Researcher: The target is the endonuclease subunit of the Holliday junction resolvasome from Desulfitobacteriaceae: MSYYLGIDASLTSPGFCVAGGISPYISSSNYKSKKTGFERIVDIHDEVVNYLSGFPIKIIMEELPAGSKGSYTIERAELVGVIKSTIYRMNLWGKFFLVNPSTLKKFATGKGNCDKPAMILQAYKEFGLEFVCNDECDAFWLVQVGRALDDHWDGLNRTKLREGVIEKLRGV

The starting binder is: LMRHIFLFLIFMLEDVGEPESSIEIAKELEKKYGDMSPEEQLKILKEVFKDNPVAMEMIDELEKMLKEANQ

In silico complex, binder last:
Amino acid sequence: MSYYLGIDASLTSPGFCVAGGISPYISSSNYKSKKTGFERIVDIHDEVVNYLSGFPIKIIMEELPAGSKGSYTIERAELVGVIKSTIYRMNLWGKFFLVNPSTLKKFATGKGNCDKPAMILQAYKEFGLEFVCNDECDAFWLVQVGRALDDHWDGLNRTKLREGVIEKLRGV
Amino acid sequence: LMRHIFLFLIFMLEDVGEPESSIEIAKELEKKYGDMSPEEQLKILKEVFKDNPVAMEMIDELEKMLKEANQ
């Protein structure tokens, strides 16, 4: 089975999106754990494993912002570490891509410093999707990056700016 | 754990070029019942797709994958 998995790894409301090569959107969700501390990390990680169990062709996740400090930042790094460990152990590491927040915003809206409502508006303008949750919307745009990396542009405007972002992610 | 059985069937049906009508049925099941246990999802799929041999082969494969994942 061929699908793309987008992950917005937040502690409070992690976002997930899945799509195919031709189908730019199949499903999205946000997962709200009722647990705290490390039990919350395990709970969120179990939901990531549920999405990984079909062996996606690409996994795209938002990179943690540089320079953040505090216990919330430490816990979020622990979550990301656990997710990466699982992807590596499942032999999916070669299908795993990190996208920094400004690159994701630039890909979605053309402006690397746009706000979250601009991301939601762009998903509506191009795809007719009405996201309420920022984390789901971010996961959706991560999926579109993954699809574009494989030259799947169905439903997505193929602009020079977006092609430039993809070429940079490929390492050219 | 492998809980997204309806989603995985959608992608399997797309991969083999099943009619859009079959794919839309699986999408509606995911929308309405996607939070059910994987065992309940498989039970629903076997009833809904019992007359579709291609879909049933994929449902049987998903069932095998679920049993292996639970060991």

All structures and binding effects here are computed predictions, not measurements.

Step one mutates the binder's isoleucine 10 to valine, glutamate 30 to histidine and alanine 69 to phenylalanine. Does binding rise?

Modeller: Yes, it is predicted to rise, and this becomes the incumbent. In the binder's fourth helix, Ala69 had no steady contact, whereas Phe69 reaches the target's Val49, Ser53, Phe55 and Met90. His30 turns a faint contact with target Ser27 into a hydrogen bond. These gains plausibly outweigh Val10's lighter touch on target Ile26 and a lost salt bridge between binder Arg3 and target Glu47.

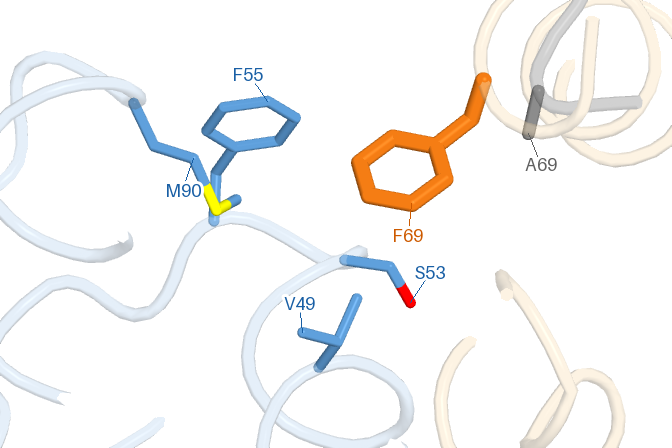
Alanine 69 to phenylalanine, with the old side chain gray, the new one orange, and target Val49, Ser53, Phe55 and Met90 blue. The close-ups each come from a single predicted structure, whose polar contacts are dashed; some don't hold up in repeat predictions, and the text doesn't count them.

Researcher: On that incumbent, take leucine 1 to methionine, phenylalanine 6 to proline and isoleucine 59 to valine. Stronger or weaker?

Modeller: Weaker, in the prediction, so the incumbent stays. The contacts don't explain it: binder position 1 still grazes the target, and the other two make no steady contact. Proline might unsettle the first helix.

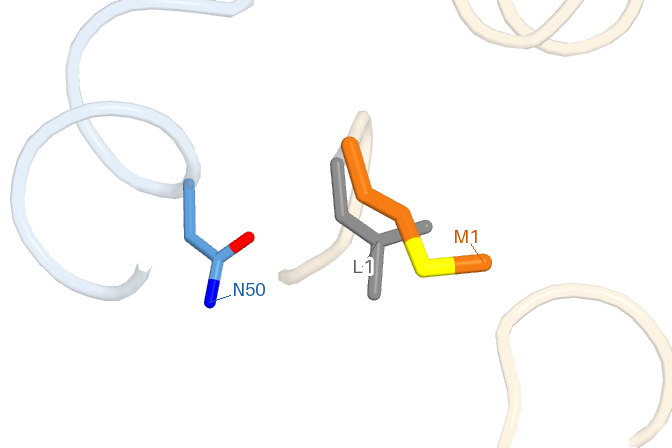
Leucine 1 to methionine, near target Asn50.

Researcher: With leucine 1 to asparagine, histidine 4 to tyrosine and methionine 12 to leucine, is binding tightened or loosened?

Modeller: Greatly loosened, by the look of the model, which finds no reliable pose. The binder's loop residue His4 hydrogen-bonds to target Glu47 and rests against Asn50 and Tyr51. A longer tyrosine may not reproduce that geometry.

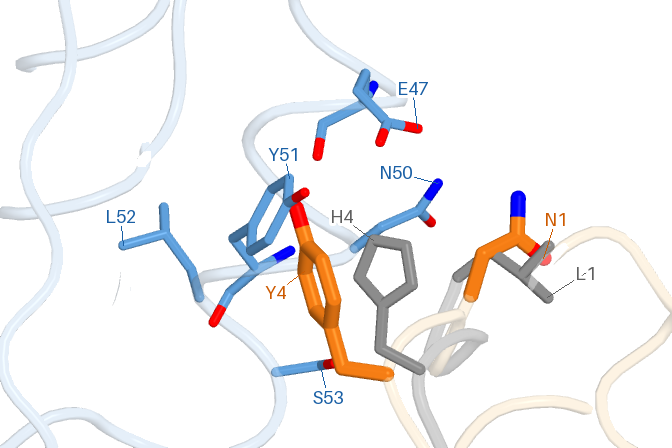
Histidine 4 to tyrosine and leucine 1 to asparagine, overlaid on the incumbent's pose near target Glu47, Asn50 and Tyr51.

Researcher: Does binding rise after leucine 7 to alanine and phenylalanine 8 to valine?

Modeller: No, predicted binding falls steeply, and the placement is uncertain. In the binder's first helix, Leu7 covers target Val18 and Tyr51, while Phe8 spans target Met1, Tyr3, Ser53 and Gly54. Shrinking both probably leaves hydrophobic surface unfilled.

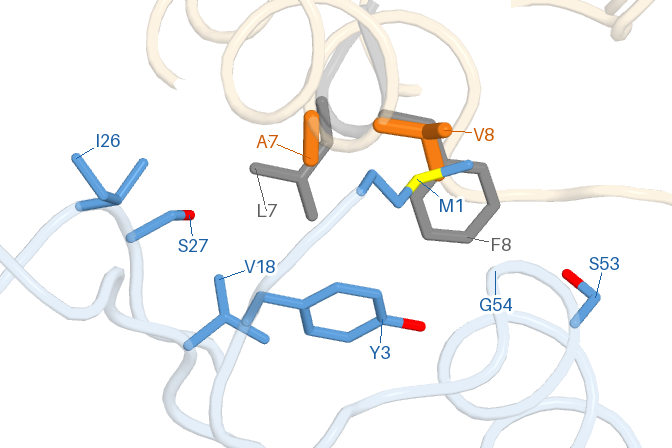
Phenylalanine 8 to valine and leucine 7 to alanine, overlaid on the incumbent's pose near target Met1, Tyr3 and Val18.

Researcher: Stronger or weaker with phenylalanine 8 to leucine, phenylalanine 11 to leucine, glutamate 14 to aspartate and aspartate 15 to asparagine?

Modeller: Much weaker, as modelled. Binder Leu8 keeps only target Met1, and Leu11 holds target Met1, Tyr3 and Val18 but loses Ala19 and Ile26. Asn15 gives up hydrogen bonds to the target's Met1 and Ser2 backbone, and binder His4 loses target Glu47. Asp14 gains backbone hydrogen bonds at target Gly21, Ile22 and Ser23, apparently too little compensation.

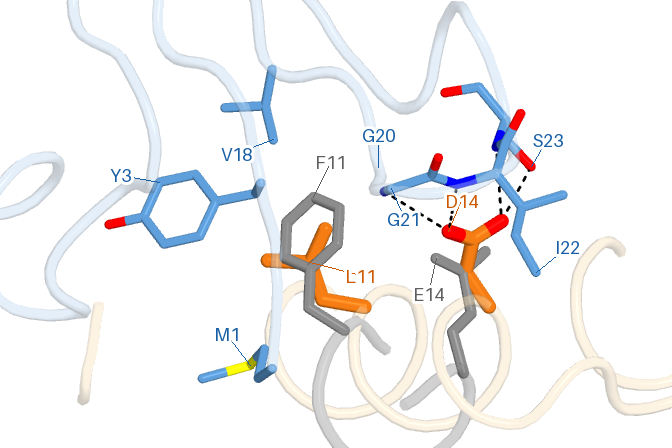
Phenylalanine 11 to leucine and glutamate 14 to aspartate, near target Tyr3, Val18 and Ser23.

Researcher: Do phenylalanine 11 to tyrosine and aspartate 15 to tyrosine tighten or loosen it?

Modeller: They appear to loosen it sharply, with no dependable pose predicted. Binder Phe11 occupies a largely nonpolar site where a hydroxyl may be costly to bury. Tyr15 removes a carboxylate well suited to accepting hydrogen bonds from the start of the target chain.

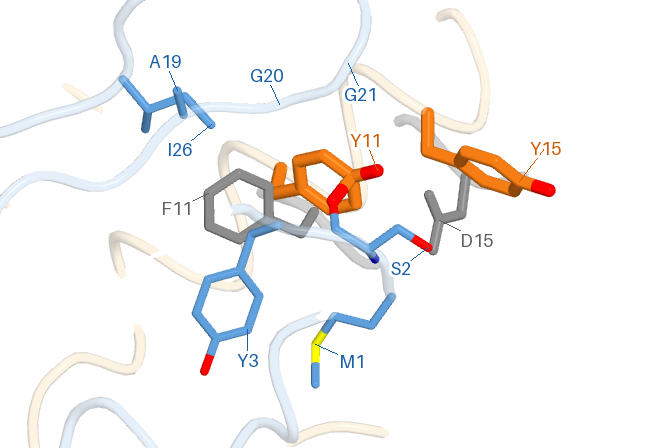
Phenylalanine 11 and aspartate 15 each to tyrosine, near target Met1, Ser2, Tyr3 and Ile26.

Researcher: Does binding rise with histidine 4 to tryptophan, phenylalanine 8 to alanine and aspartate 15 to histidine?

Modeller: No, it is expected to fall a long way, and the model cannot place the binder confidently. Two hydrogen-bonding side chains grow bulkier and a broad packing ring disappears. Any of these could be responsible.

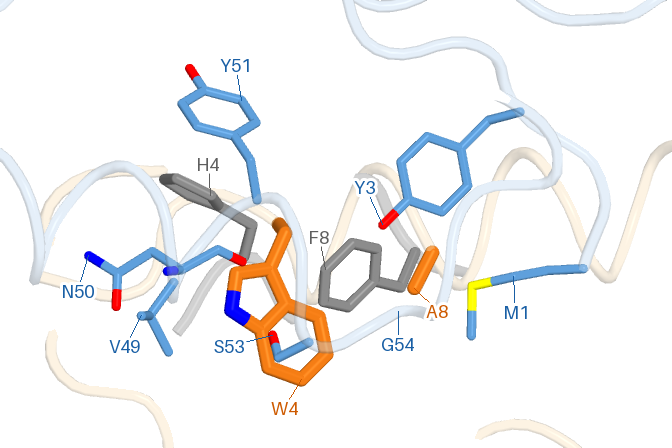
Histidine 4 to tryptophan and phenylalanine 8 to alanine, overlaid on the incumbent's pose near target Tyr3, Asn50 and Tyr51.

Researcher: Consider arginine 3 to lysine, leucine 7 to tyrosine, phenylalanine 8 to tyrosine and methionine 12 to glutamine. Stronger or weaker?

Modeller: Far weaker by prediction, without a trustworthy pose. Binder Arg3 lies against target Asn50, and Met12 against target Met1. The mutations at 7, 8 and 12 all bring polar groups to nonpolar contacts, which may be the trouble.

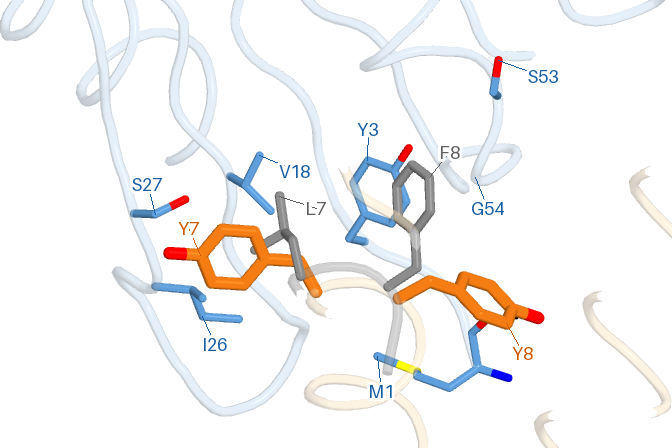
Phenylalanine 8 and leucine 7 each to tyrosine, near target Met1, Tyr3 and Val18.

Researcher: Tightened or loosened by phenylalanine 8 to leucine, leucine 62 to phenylalanine and phenylalanine 69 to tyrosine?

Modeller: Heavily loosened, it seems, with the predicted pose in doubt. Leucine at binder position 8 covered less surface earlier. Phe62 adds bulk where leucine only brushed target Met1, and Tyr69 adds a hydroxyl at a mostly greasy patch.

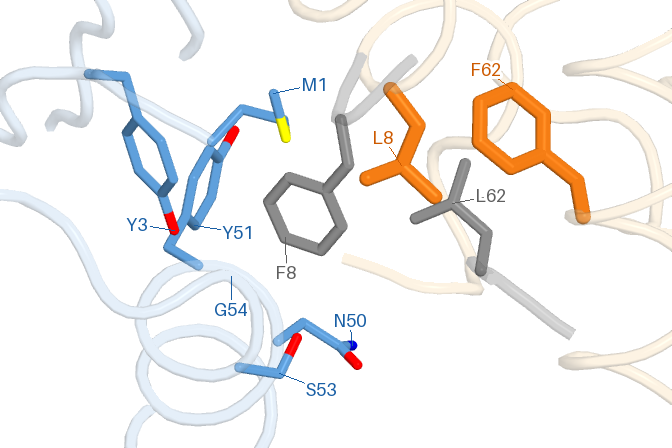
Phenylalanine 8 to leucine and leucine 62 to phenylalanine, near target Met1, Tyr3 and Gly54.

Researcher: Does binding rise after phenylalanine 8 to alanine and histidine 30 to asparagine?

Modeller: No, the prediction drops sharply and settles on no clear pose. Alanine cannot span the binder ring's site, and the shorter Asn30, in the second helix, may miss target Ser27.

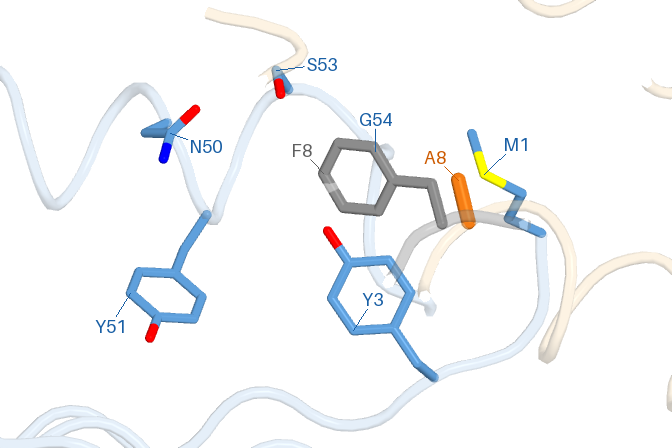
Phenylalanine 8 to alanine, near target Met1, Tyr3, Ser53 and Gly54.

Researcher: Phenylalanine 8 to methionine and phenylalanine 11 to methionine: stronger or weaker?

Modeller: Much weaker in the model, with no convincing placement. Both binder rings bear on target Met1 and Tyr3. Methionine is hydrophobic too, so the pair's flat, rigid shape probably matters.

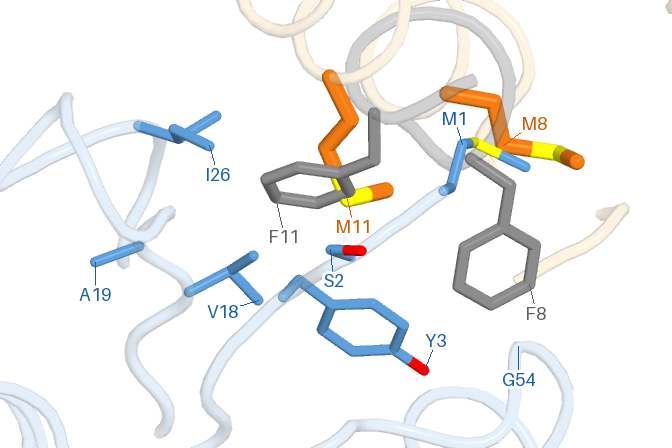
Phenylalanines 11 and 8 each to methionine, near target Met1, Tyr3, Val18 and Ile26.

Researcher: With leucine 1 to glutamine, methionine 12 to alanine, glutamate 14 to glutamine and lysine 43 to alanine, is binding tightened or loosened?

Modeller: Tightened, by the look of the prediction, giving a new incumbent. Binder Ala12 eases away from target Met1 while binder Leu62 now packs against it, so the smaller residue may make room. Gln14 keeps the hydrogen bond to target Ser23, Gln1 remains peripheral, and position 43 makes no steady contact. No single mutation can take the credit.

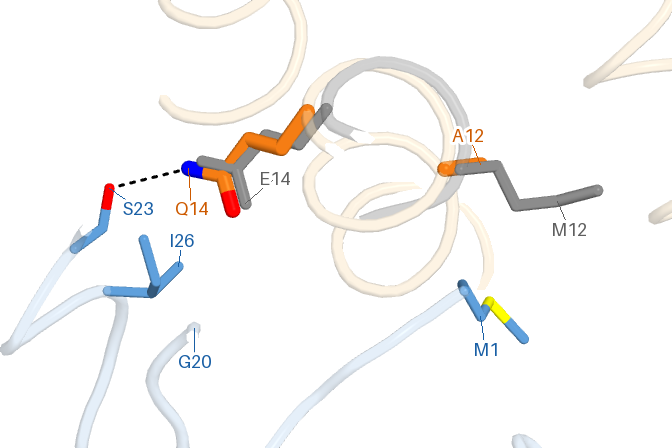
Glutamate 14 to glutamine and methionine 12 to alanine, near target Met1 and Ser23.

Researcher: From there, does binding rise with phenylalanine 8 to methionine, phenylalanine 11 to asparagine, histidine 30 to lysine and phenylalanine 69 to tyrosine?

Modeller: No, computed binding falls steeply, and the pose is unreliable. All three of the binder's interface phenylalanines change, along with its partner for target Ser27. Small, polar Asn11 looks especially unsuited to target Val18 and Ile26.

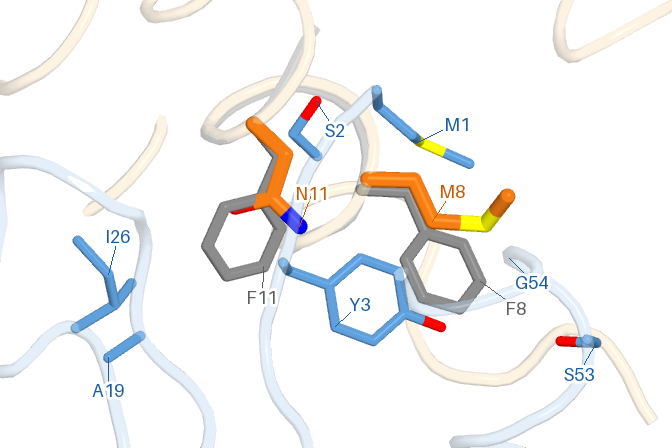
Phenylalanine 11 to asparagine and phenylalanine 8 to methionine, overlaid on the incumbent's pose near target Met1, Tyr3 and Ile26.

Researcher: Stronger or weaker after phenylalanine 8 to glutamine, phenylalanine 11 to tyrosine, glutamine 14 to leucine and aspartate 15 to serine?

Modeller: Predicted to be far weaker, with no firm placement. The binder's central packing positions turn more polar, Leu14's side chain cannot hydrogen-bond to target Ser23, and Ser15 may fall short of target Met1 and Ser2.

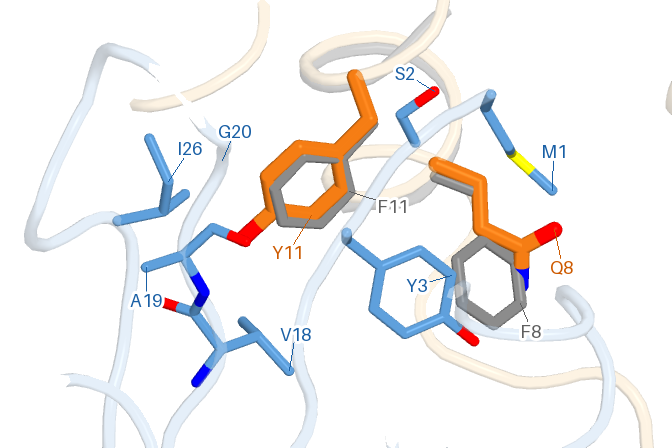
Phenylalanine 11 to tyrosine and phenylalanine 8 to glutamine, overlaid on the incumbent's pose near target Met1, Tyr3 and Val18.

Researcher: Do phenylalanine 11 to leucine, lysine 27 to tryptophan and methionine 65 to glycine tighten or loosen it?

Modeller: They seem to loosen it greatly, leaving the modelled pose uncertain. Binder Phe11 shrinks, and Trp27 adds bulk where lysine grazed target Ile26. Gly65 removes a side chain lying against target Met1 and may destabilize the fourth helix.

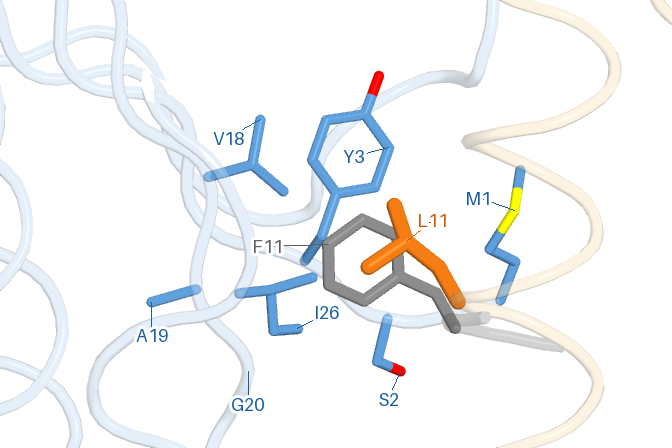
Phenylalanine 11 to leucine, near target Tyr3, Val18, Ala19 and Ile26.

Researcher: Does binding rise after glutamate 18 to alanine and leucine 66 to tyrosine?

Modeller: Yes, it is predicted to rise, and both mutations join the incumbent. Neither binder position, one in a loop and one in the fourth helix, contacts the target steadily before or after, so the contacts offer no explanation.

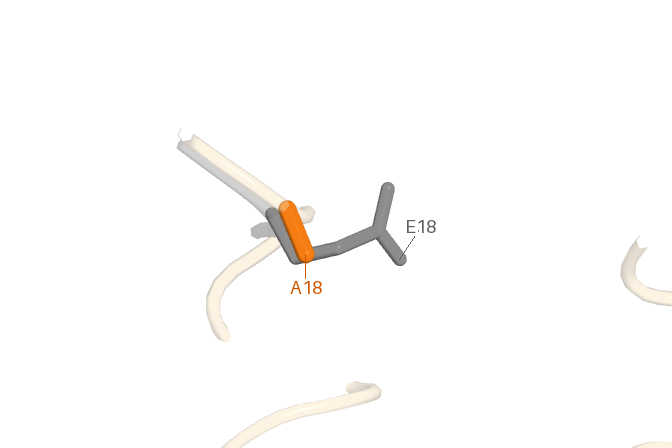
Glutamate 18 to alanine, with no target residue close enough to draw.

Researcher: Next come methionine 2 to threonine, alanine 12 to isoleucine, aspartate 15 to alanine and methionine 65 to isoleucine. Stronger or weaker?

Modeller: Much weaker, by prediction, and no pose is dependable. Binder Ala15 cannot make aspartate's hydrogen bonds to target Met1 and Ser2. Branched isoleucines may crowd target Met1, by now in contact with Ala12, while Thr2 shortens the side chain meeting target Ser53.

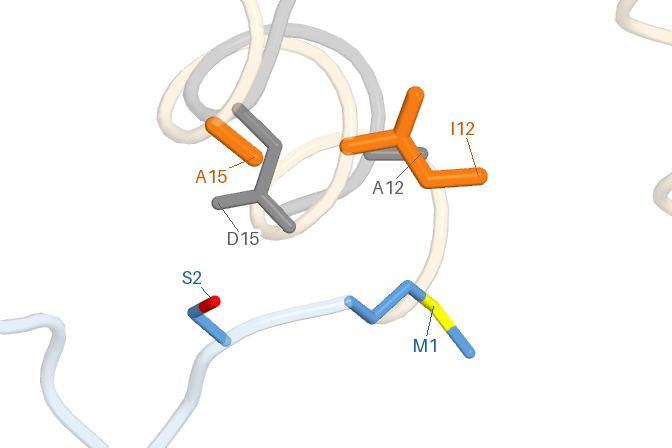
Aspartate 15 to alanine and alanine 12 to isoleucine, overlaid on the incumbent's pose near target Met1 and Ser2.

Researcher: With methionine 2 to leucine and valine 10 to proline, is binding tightened or loosened?

Modeller: Greatly loosened, it appears, with no credible pose computed. Binder Met2 rests on target Ser53, and Val10 only skims target Ile26. Proline lacks a backbone NH and could kink the helix carrying the binder's Phe8 and Phe11, though the leucine may contribute too.

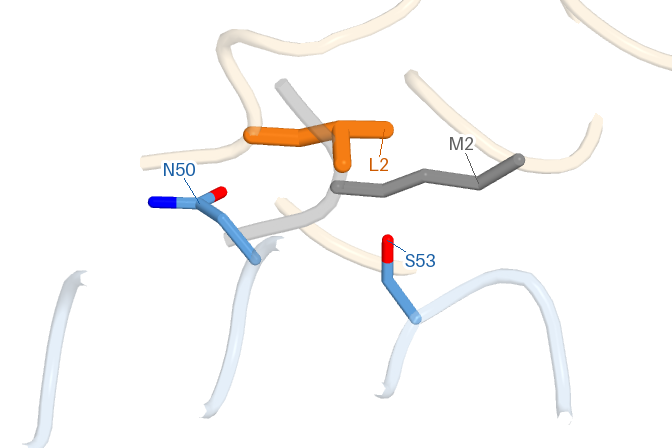
Methionine 2 to leucine, near target Asn50 and Ser53.

Researcher: Which design is best overall?

Modeller: The one carrying the mutations of steps one, twelve and sixteen. It is predicted to bind far better than the start, with a confidently modelled interface: QMRHIFLFLVFALQDVGAPESSIEIAKELHKKYGDMSPEEQLAILKEVFKDNPVAMEMIDELEKMYKEFNQ

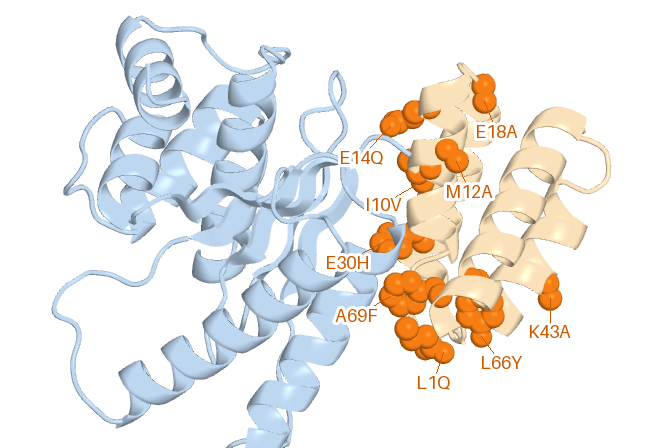
The whole final complex, with the target pale blue, the binder pale orange, and side chains that differ from the start as orange spheres.

Researcher: What does this target want from a binder?

Modeller: The predictions favor an unbroken first helix presenting Leu7, Phe8 and Phe11 to the target's surface around Met1, Tyr3, Val18 and Ile26. They also favor binder Phe69 against target Val49, Ser53 and Phe55, with a small Ala12 and nonpolar Leu62 and Met65 around target Met1. Hydrogen bonds complete the site: binder His4 to target Glu47, Gln14 to Ser23, Asp15 to Met1 and Ser2, and His30 to Ser27.

Since mutations always come in groups, individual roles remain inferences. Still, every variant replacing binder His4, Phe8, Phe11 or Asp15 fares far worse, so the predictions argue for keeping them, and against shrinking the packing residues at 7, 8 and 11, making them polar, or putting proline in the first helix.